The starting design was a 116-residue nanobody that sat against a largely helical patch of an RNA polymerase sigma-70 region 2 domain-containing protein from Deinococcus, using all three CDRs and part of its framework.

Target sequence: MSIVSHVELGADAPLDVHAALLHDMVASKGSDMTACIQTFHRLLFALAARYPFPDPEEAVYLALSDIRHCCPGWTSSRLPAKVWVLAVAKRRFDQVARVNPSDERC

Starting design: QVQLQESGGGLVQAGGSLRLSCVASGRDFSDDVMVWFRQAPGKERKFVAAILSGDIQYAESVKGRFTISRDNAKNTVHLQMNSLKPEDTAVYYCHSFDFGVHKNYWGKGTQVTVSS

This is the structural model for those sequences.
């Protein structure tokens, strides 16, 4: 039985793929990195392009790892999924740009 | 002490405009996500708009009518609301989430009433 099957597709309800993935990741405790990459990679590379990273692929991978690891905290933040993902990524990218490991909390 | 304080609400006729402001104090908010929520009577708080640096997201029901912006020098976020509808009637709340201490901050809200 799928809870998603109860969503009314013809009612203009937004299909928030970011929220759907975060719900799945919370349920699985972050076990599927492939889905995380497939869903967020373009969004994260676009954000990474604003930084002078010599290796933007490494920065994006670190942000994806943080999203996977920190996703249980998403619902308590009250943030929309896309906004939460961008905020987690920005925190990681700011740390990588400064080389400051003391700010790695979720 | 962290505070968020909204202003700019009021009574307006349908089709009119209002500009809300949220002044943040107690720490540096320039790197935070700032969010507007609204709560109609008897309903849950619902997302309206968010801004993180230059990245903006709107609820579908307000796209094209509402504009969020921020002034980091004044620690202020604004919500310009145009083409208002009676369905926009709600208390509007400013919100921020502090990722460092895992804490939500909310203003007291400002009432927006759109008459038909």
């Amino acid at each position: 039985m799928s809870i998603v099957s109860h969503v009314e597709l013809g009612a203009d309800a937004p299909l928030d793929v970011h929220a759907a993935l975060l719900h799945d990741m919370v349920a699985s405790k972050g076990s599927d990195m492939t889905a995380c990459i497939q869903t967020f990679h373009r969004l994260l590379f676009a954000l990474a392009a604003r930084y002078p990273f010599p290796d933007p692929e490494e920065a994006v991978y670190l942000a994806l790892s943080d999203i996977r690891h920190c996703c249980p905290g998403w619902t308590s933040s009250r943030l929309p999924a896309k906004v939460w993902v961008l905020a987690v990524a920005k925190r990681r990218f700011d740390q990588v740009a400064r080389v400051n490991p003391s700010d790695e909390r979720c | 002490q962290v505070q968020l304080q909204e202003s700019g609400g009021g009574l307006v006729q349908a089709g009119g405009s209002l500009r809300l402001s949220c002044v943040a104090s107690g720490r540096d908010f320039s790197d935070d996500v700032m969010v507007w929520f609204r709560q109609a009577p008897g309903k849950e708080r619902k997302f309206v708009a968010a801004i993180l640096s230059g990245d903006i997201q709107y609820a579908e029901s307000v796209k094209g009518r509402f504009t969020i912006s921020r002034d980091n020098a004044k620690n202020t976020v604004h919500l310009q609301m145009n083409s208002l509808k009676p369905e926009d009637t709600a208390v509007y709340y400013c919100h921020s989430f502090d990722f460092g201490v895992h804490k939500n901050y909310w203003g007291k809200g400002t009432q927006v009433t759109v008459s038909s």

Binder Phe97 and Phe99 in CDR3 lay along the target between Ser77 and Arg91, CDR2 covered target Lys82, Val83, Leu86, Ala87 and Lys90, and framework aromatics rested on target Arg78 and Pro80. Binder Asp31 and Asp55 formed salt bridges with target Lys90 and Arg50, respectively. Numbering is sequential along each chain and follows no antibody scheme.

All structures and effects on binding came from computation, not experiment. Each variant was built on the baseline, meaning the best design up to that point.

The first variant paired p.Val33Pro with p.Phe99Tyr. Val33 had touched target Leu79 and Val83, and Phe99 target Leu79, Trp84, Ala87, Val88 and Arg91. The result was a looser predicted binder than the baseline, and it was set aside. Tyr99 kept the same partners, but Pro33 traded target Val83 for Ala87, and binder Phe97 came off target Leu79. Proline may have disturbed the local packing, though the added hydroxyl could also have been responsible.

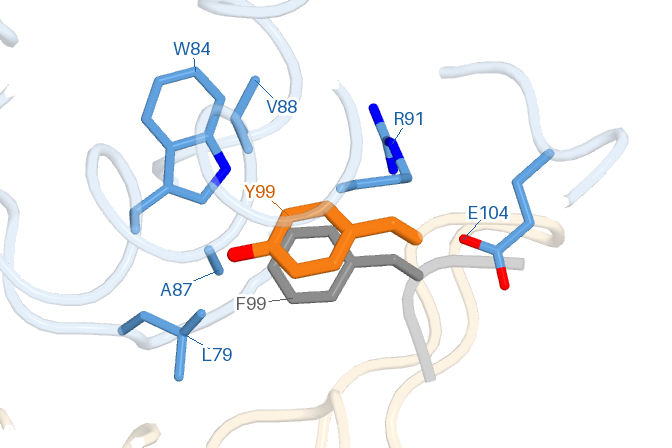
The p.Phe99Tyr mutation near target Trp84, Val88 and Arg91, with the old side chain gray, the new one orange and target residues blue. The close-ups each come from a single predicted structure, whose polar contacts are dashed; some don't hold up in repeat predictions, and the text doesn't count them.

Next, p.Asp55Gly and p.Asn104Tyr replaced an aspartate that contacted target Arg50 and Leu86 and an asparagine hydrogen-bonded to the backbone of target Ser76. Relative to the baseline, they made the predicted interaction far weaker. The binder could not be placed reliably, so the loss of two polar anchors was only a plausible explanation.

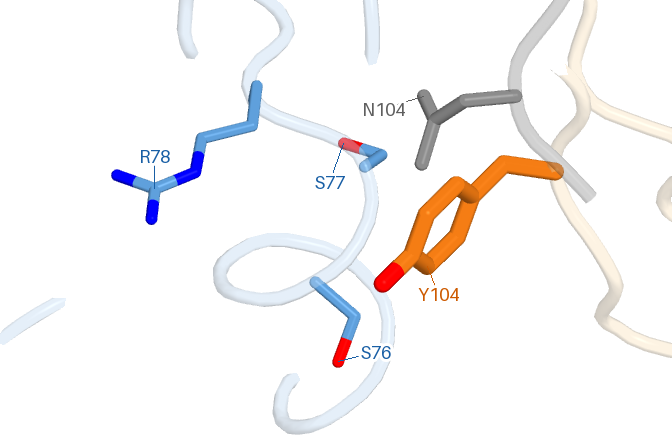
The p.Asn104Tyr mutation with target Ser76, Ser77 and Arg78.

The mutations p.Tyr58Trp and p.Phe97Tyr exchanged aromatics. Tyr58 had no stable partner, while Phe97 lay on target Ser77 and Leu79. When both went into the binder, predicted affinity rose, and this became the baseline. In a shifted pose, Trp58 reached target Val83 and Leu86, Tyr97 kept the old packing, and binder Ile56 met target Arg50, although binder Asp31 lost its salt bridge. The larger indole may have buried more hydrophobic surface, but neither mutation was tested alone.

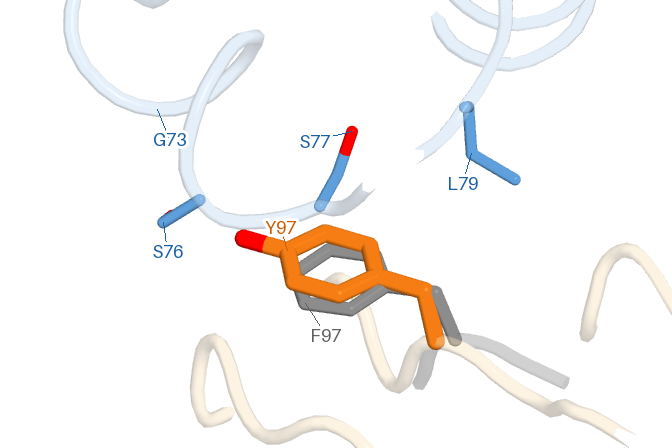
The p.Phe97Tyr mutation beside target Ser77 and Leu79.

Then came p.Tyr97Ser and p.Asn104Tyr, replacing the ring on target Ser77 and Leu79 and the amide bonded to target Ser76. All told, this variant was predicted to bind more weakly. Ser97 only grazed target Leu79, Tyr104 leaned on target Ser77 without the old bond, and binder His95 lost its bond to that serine's backbone. Serine was probably too small to cover what the ring had covered.

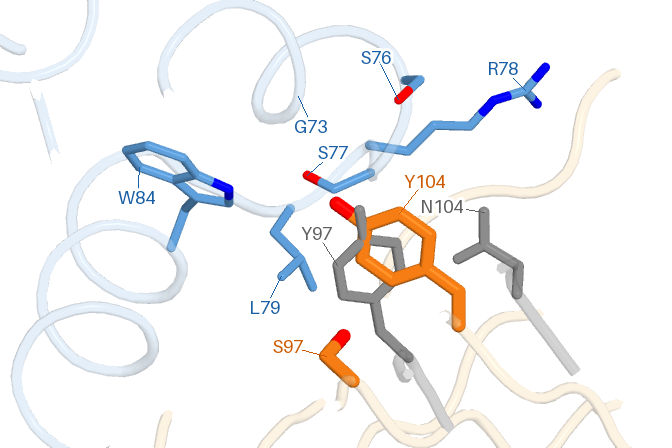
The p.Asn104Tyr and p.Tyr97Ser mutations near target Ser76, Ser77 and Leu79.

Another variant combined p.Ile56Thr, p.Trp58Tyr, p.Phe99Lys and p.Asn104Pro. On the target, the old residues had respectively touched Arg50, the Val83 and Leu86 pair, the patch around Trp84, and Ser76. Predicted binding was down. Thr56, Tyr58 and Pro104 found no lasting partners, and Lys99 touched only target Cys70 and Val88, suggesting that the interface had thinned in several places at once.

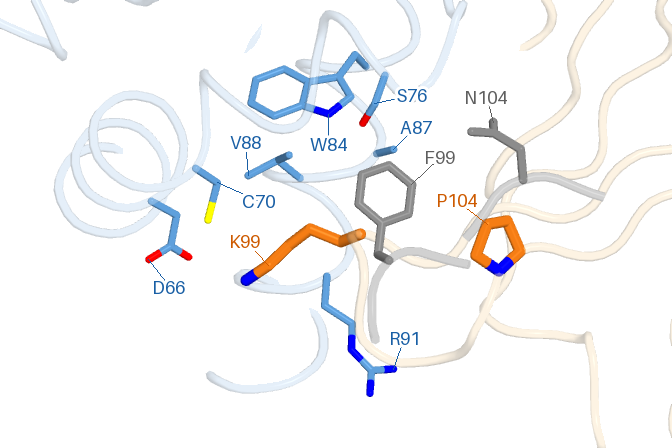
The p.Phe99Lys and p.Asn104Pro mutations with target Cys70, Ser76, Trp84 and Val88.

The pair p.Asp31Arg and p.Gln57Phe changed an aspartate close to the like-charged target Asp94 and a glutamine that by then had no consistent contact. It appeared to improve modelled binding and was carried forward. Arg31 formed a salt bridge with target Asp103 and touched target Asn100, despite lying near target Arg91. Phe57 packed against target Gly10, Lys82, Val83 and Leu86, taking over the last two from binder Trp58 as the pose moved. Better charge pairing and hydrophobic cover could both have contributed.

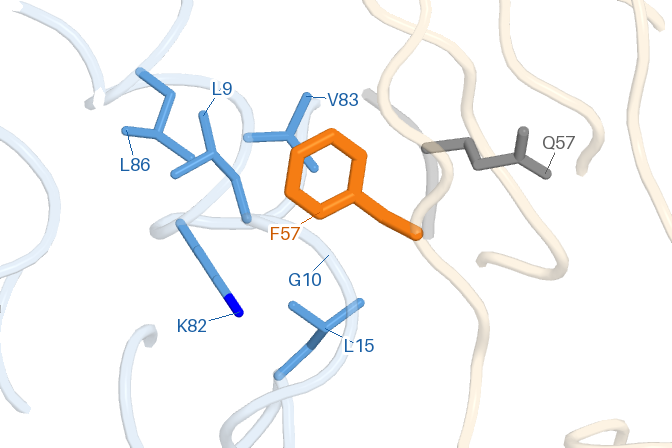
The p.Gln57Phe mutation near target Gly10, Lys82, Val83 and Leu86, with the old binder laid onto the new pose.

CDR3 then received p.Phe99Lys, p.Gly100Tyr, p.His102Met and p.Asn104Ser. Phe99 had covered the patch around target Trp84, Gly100 had brushed target Arg91, His102 had touched target Cys106, and Asn104 had contacted target Ser76 and Ser77. The resulting design was a tighter predicted binder and became the baseline.

With the pose adjusted, Lys99 lay on target Ala87 and Arg91, and both it and Tyr100 hydrogen-bonded to that arginine through their backbones. Tyr100 also packed against target Arg91 and Asn100 and made a backbone-to-backbone bond with target Arg105. Met102 reached target Cys70, Trp84 and Cys106, and binder Tyr97 gained a hydrogen bond to target Trp84, while Ser104 made only glancing contact. Lys99 had also appeared in a weaker variant, so the gain probably reflected the loop fitting as a whole.

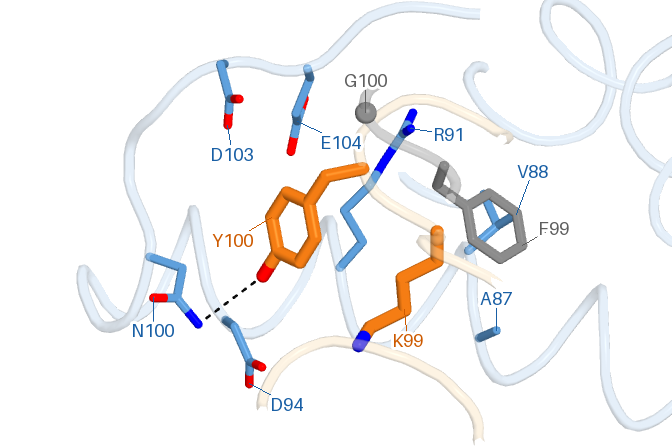
The p.Phe99Lys and p.Gly100Tyr mutations beside target Ala87, Arg91 and Asn100.

The next set was p.Leu52Phe, p.Ser53Asp, p.Gly54Arg and p.Tyr100Phe. Leu52 had touched target Leu86, Ala87 and Lys90, Ser53 the same lysine, Gly54 nothing consistently, and Tyr100 target Arg91, Asn100 and Arg105. Compared with the baseline, the computed interaction was weaker. Phe52 kept its partners, Asp53 paired with target Lys90, and Arg54 skimmed target Ile3. Phe100, however, retained only its packing against target Arg91, and binder Arg31 lost its salt bridge. The tyrosine hydroxyl may have helped position the loop, although the hydrogen bonds it lost were backbone ones.

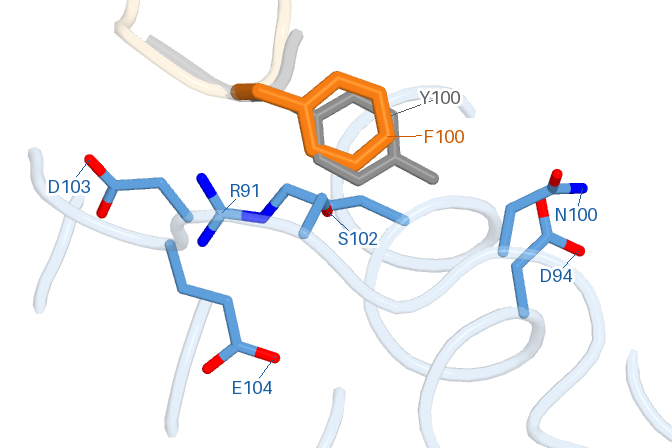
The p.Tyr100Phe mutation with target Arg91, Asn100 and Asp103.

The mutations p.His95Asn and p.Tyr97Asp replaced a histidine bonded to the backbone of target Ser77 and the ring against target Ser77, Leu79 and Trp84. With them in the binder, predicted affinity fell sharply. The nanobody adopted a different pose, with Asn95 unengaged and the Asp97 backbone bonded to target Arg91. A short, charged side chain probably suited the ring's largely nonpolar site poorly.

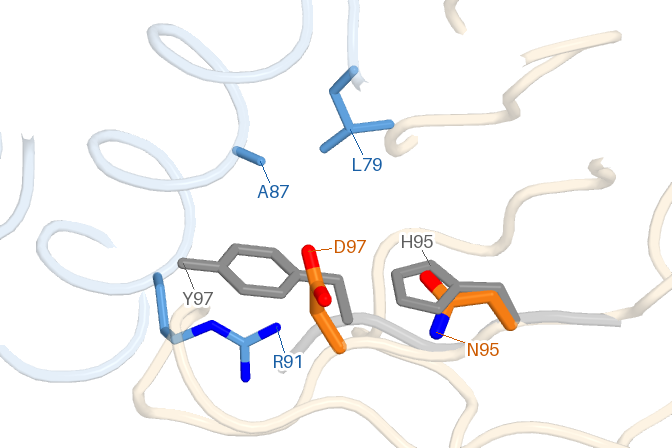
The p.Tyr97Asp and p.His95Asn mutations with target Leu79, Ala87 and Arg91, the old binder laid onto the new pose.

One variant brought together p.Val33Tyr, p.Ile56Met, p.Phe57Tyr and p.Lys99Tyr. Val33 had grazed target Val83 and Ala87, Ile56 had been free, Phe57 had covered target Val83 and Leu86, and Lys99 had held target Ala87 and Arg91. Overall, it was predicted to bind far more weakly. The tyrosines packed against much the same residues, and Met56 brushed target His6 and Glu8. However, the backbone bond from position 99 disappeared, as did binder Arg31's salt bridge and binder Leu52's contacts with target Leu86 and Ala87. The added bulk may have displaced its neighbors.

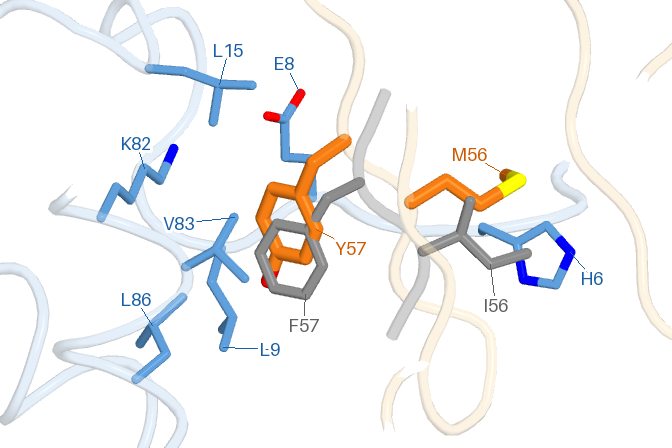
The p.Phe57Tyr and p.Ile56Met mutations near target His6, Glu8, Val83 and Leu86.

Next, p.Tyr97Glu and p.Ser104Asn changed the ring on target Ser77, Leu79 and Trp84 and a serine that skimmed target Ser76 and Ser77. The prediction was that binding went far down. Glu97 made hydrogen bonds with target Ser77, Arg78 and Arg91 but lost target Trp84, while Asn104 regained the bond to target Ser76. Binder His95 and Arg31 lost their polar links. The new bonds apparently could not make up for these and the aromatic packing.

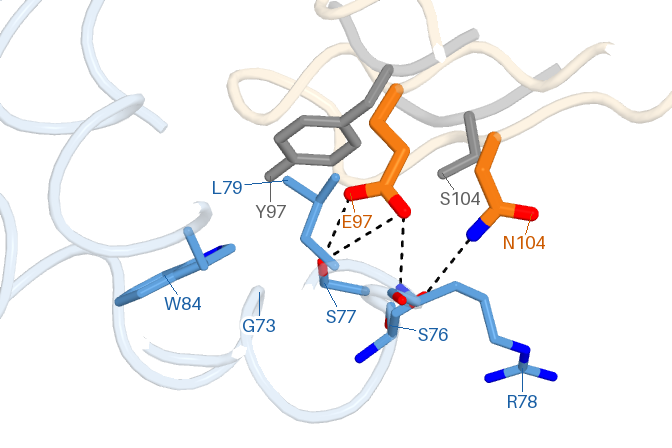
The p.Tyr97Glu and p.Ser104Asn mutations with target Ser76, Ser77, Arg78 and Trp84.

The pair p.Tyr100Leu and p.Val101Ala altered the tyrosine engaging target Arg91, Asn100 and Arg105 and the valine resting on target Arg105. It appeared to impair modelled binding. Leu100 held only target Arg91, Ala101 lost contact, and binder Met102 and Arg31 let go of target Cys106 and Asp103. Smaller side chains seemed less able to hold the target's C-terminal tail.

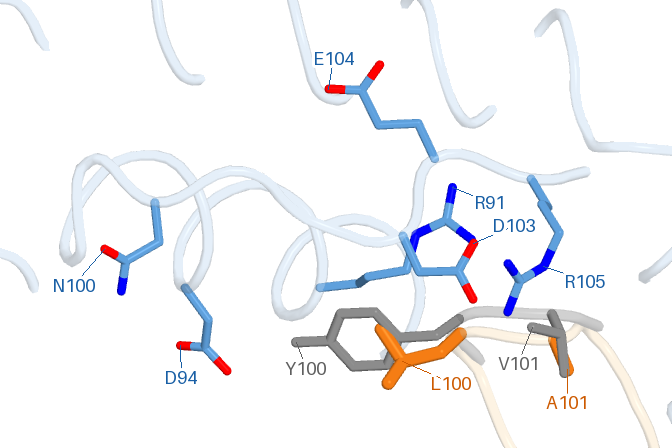
The p.Tyr100Leu and p.Val101Ala mutations beside target Arg91, Asn100 and Arg105.

Another set comprised p.Val35Glu, p.Ile56Tyr, p.Tyr97Asn and p.Lys99Tyr. Val35 and Tyr97 had shared target Leu79, with the tyrosine also on target Ser77 and Trp84. Ile56 had no regular partner, and Lys99 had met target Ala87 and Arg91. This gave a far looser predicted binder than the baseline. No dependable pose emerged, so the cause was uncertain, though polar groups beside target Leu79 were a reasonable suspect.

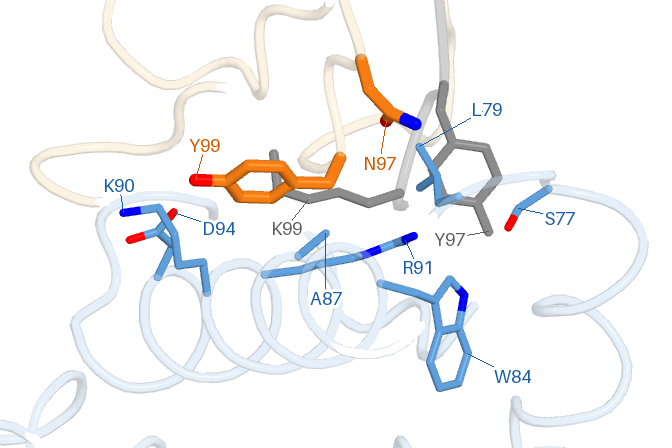
The p.Lys99Tyr and p.Tyr97Asn mutations with target Leu79, Trp84, Ala87 and Arg91.

The mutations p.Ser53Asp, p.Phe57Asn, p.Tyr97Gln and p.Ser104Gly came together. Ser53 had touched target Lys90, Phe57 target Val83 and Leu86, and Tyr97 target Ser77, Leu79 and Trp84, while Ser104 had scarcely engaged. Against the baseline, they made the predicted interaction much weaker. Asp53 gained a salt bridge to target Lys90, but Asn57 lost target Leu86, Gln97 lost target Trp84, and Gly104 held nothing. Exchanging two rings for amides likely cost more than the charge pair returned.

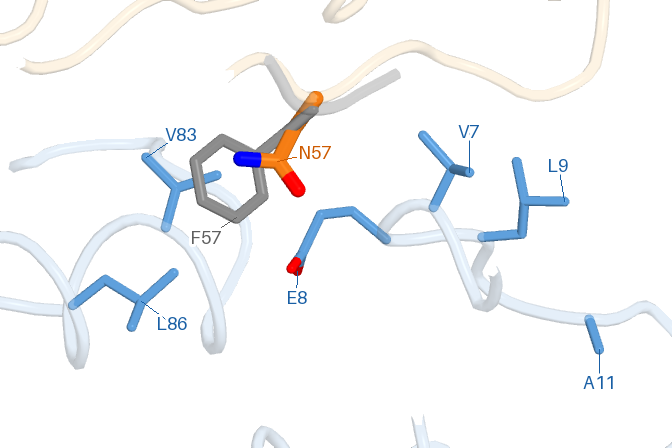
The p.Phe57Asn mutation near target Val83 and Leu86.

With p.Gly54His and p.Tyr97Arg, the residues replaced were an unengaged glycine and the tyrosine on target Ser77, Leu79 and Trp84. Once they were introduced, expected affinity dropped steeply. The model gave no trustworthy placement from which to read contacts, but arginine may have been as poor a substitute for the ring as the acids.

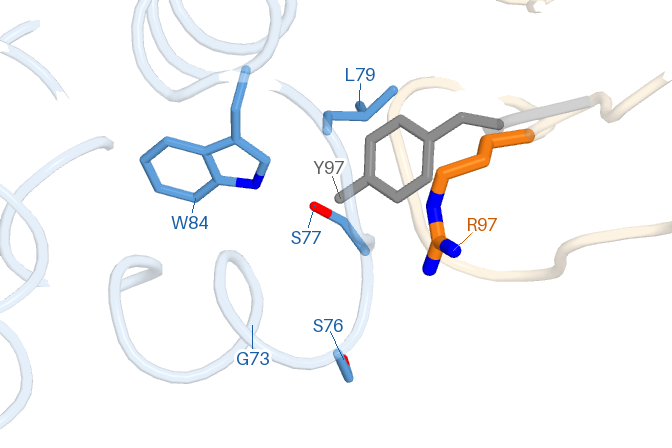
The p.Tyr97Arg mutation with target Ser77, Leu79 and Trp84.

A further variant carried p.Trp58Tyr, p.Lys99Tyr, p.Val101Thr and p.Ser104Pro. Trp58 no longer had a firm contact, Lys99 had held target Ala87 and Arg91, Val101 had touched target Arg105, and Ser104 had brushed target Ser76 and Ser77. On balance, it was computed to bind more weakly. Tyr99 preserved the lysine's contacts, and Tyr58 and Pro104 touched the target only lightly. Thr101 lost target Arg105, and binder Tyr100 and Arg31 lost their bonds to the tail, again suggesting a looser hold there.

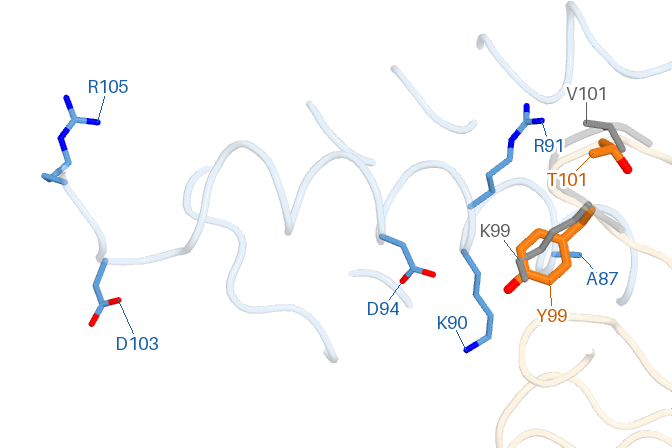
The p.Lys99Tyr and p.Val101Thr mutations beside target Ala87, Arg91 and Arg105.

The pair p.Phe57Leu and p.Val101Pro replaced the ring on target Val83 and Leu86 and the valine on target Arg105. Predicted binding was sharply down. Leu57 kept both partners and added target Leu15 and Lys82, whereas Pro101 merely grazed target Cys106. Binder Tyr100 lost its bond to target Arg91, and binder Arg31 its salt bridge. Proline may have distorted CDR3, though its effect was not isolated.

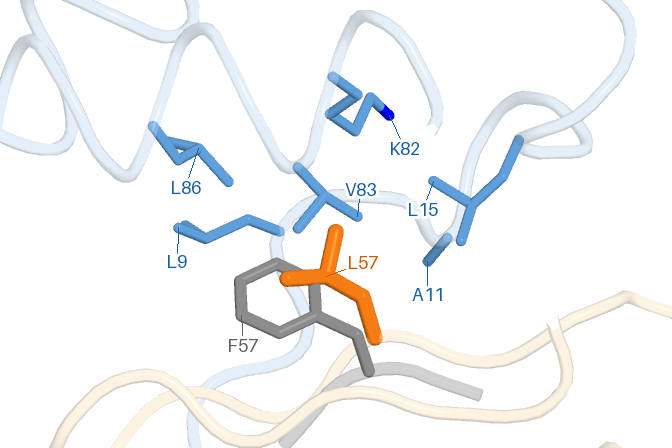
The p.Phe57Leu mutation near target Leu15, Lys82, Val83 and Leu86.

The best design overall was the seventh variant, which had accumulated p.Asp31Arg, p.Gln57Phe, p.Tyr58Trp, p.Phe97Tyr, p.Phe99Lys, p.Gly100Tyr, p.His102Met and p.Asn104Ser. It was predicted to bind far better than the start, with a confidently modelled interface.

Final design: QVQLQESGGGLVQAGGSLRLSCVASGRDFSRDVMVWFRQAPGKERKFVAAILSGDIFWAESVKGRFTISRDNAKNTVHLQMNSLKPEDTAVYYCHSYDKYVMKSYWGKGTQVTVSS

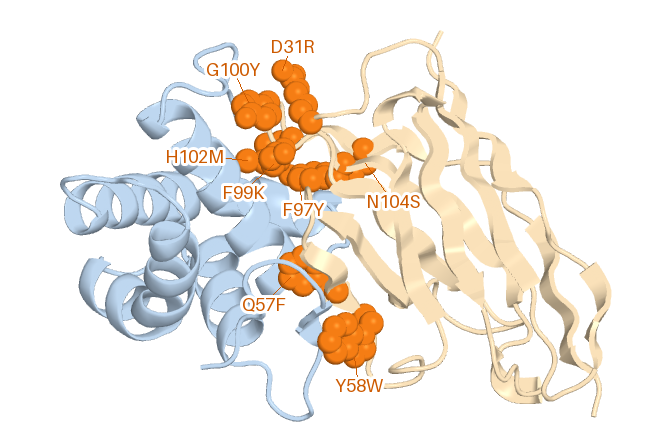
The whole final complex, with the target pale blue, the binder pale orange and side chains that differ from the start as orange spheres.

The predictions favored a binder that covered this target's hydrophobic surface while also holding its tail. In CDR3, that meant tyrosine at 97 against target Leu79 and Trp84, histidine at 95 bonded to target Ser77, and a backbone at Lys99 and Tyr100 placed to bond with target Arg91. Tyr100, Val101 and a flexible, nonpolar Met102 engaged the tail, along with a positive Arg31 facing target Asp103. In CDR2, the favored arrangement put hydrophobic Leu52 and Phe57 on the target helix from Val83 to Lys90 and an acidic Asp55 by target Arg50. Framework Phe37, Phe47 and Trp106 covered target Arg78 and Pro80 but were never varied.

The predictions disfavored every variant with a small, charged or amide residue at binder position 97, as well as those that replaced Tyr100 or Val101, put tyrosine at 99 or 104, or introduced proline. An added salt bridge to target Lys90 did not rescue variants that lost contacts elsewhere. Because mutations always came in groups, these preferences were better supported for combinations than for any single residue.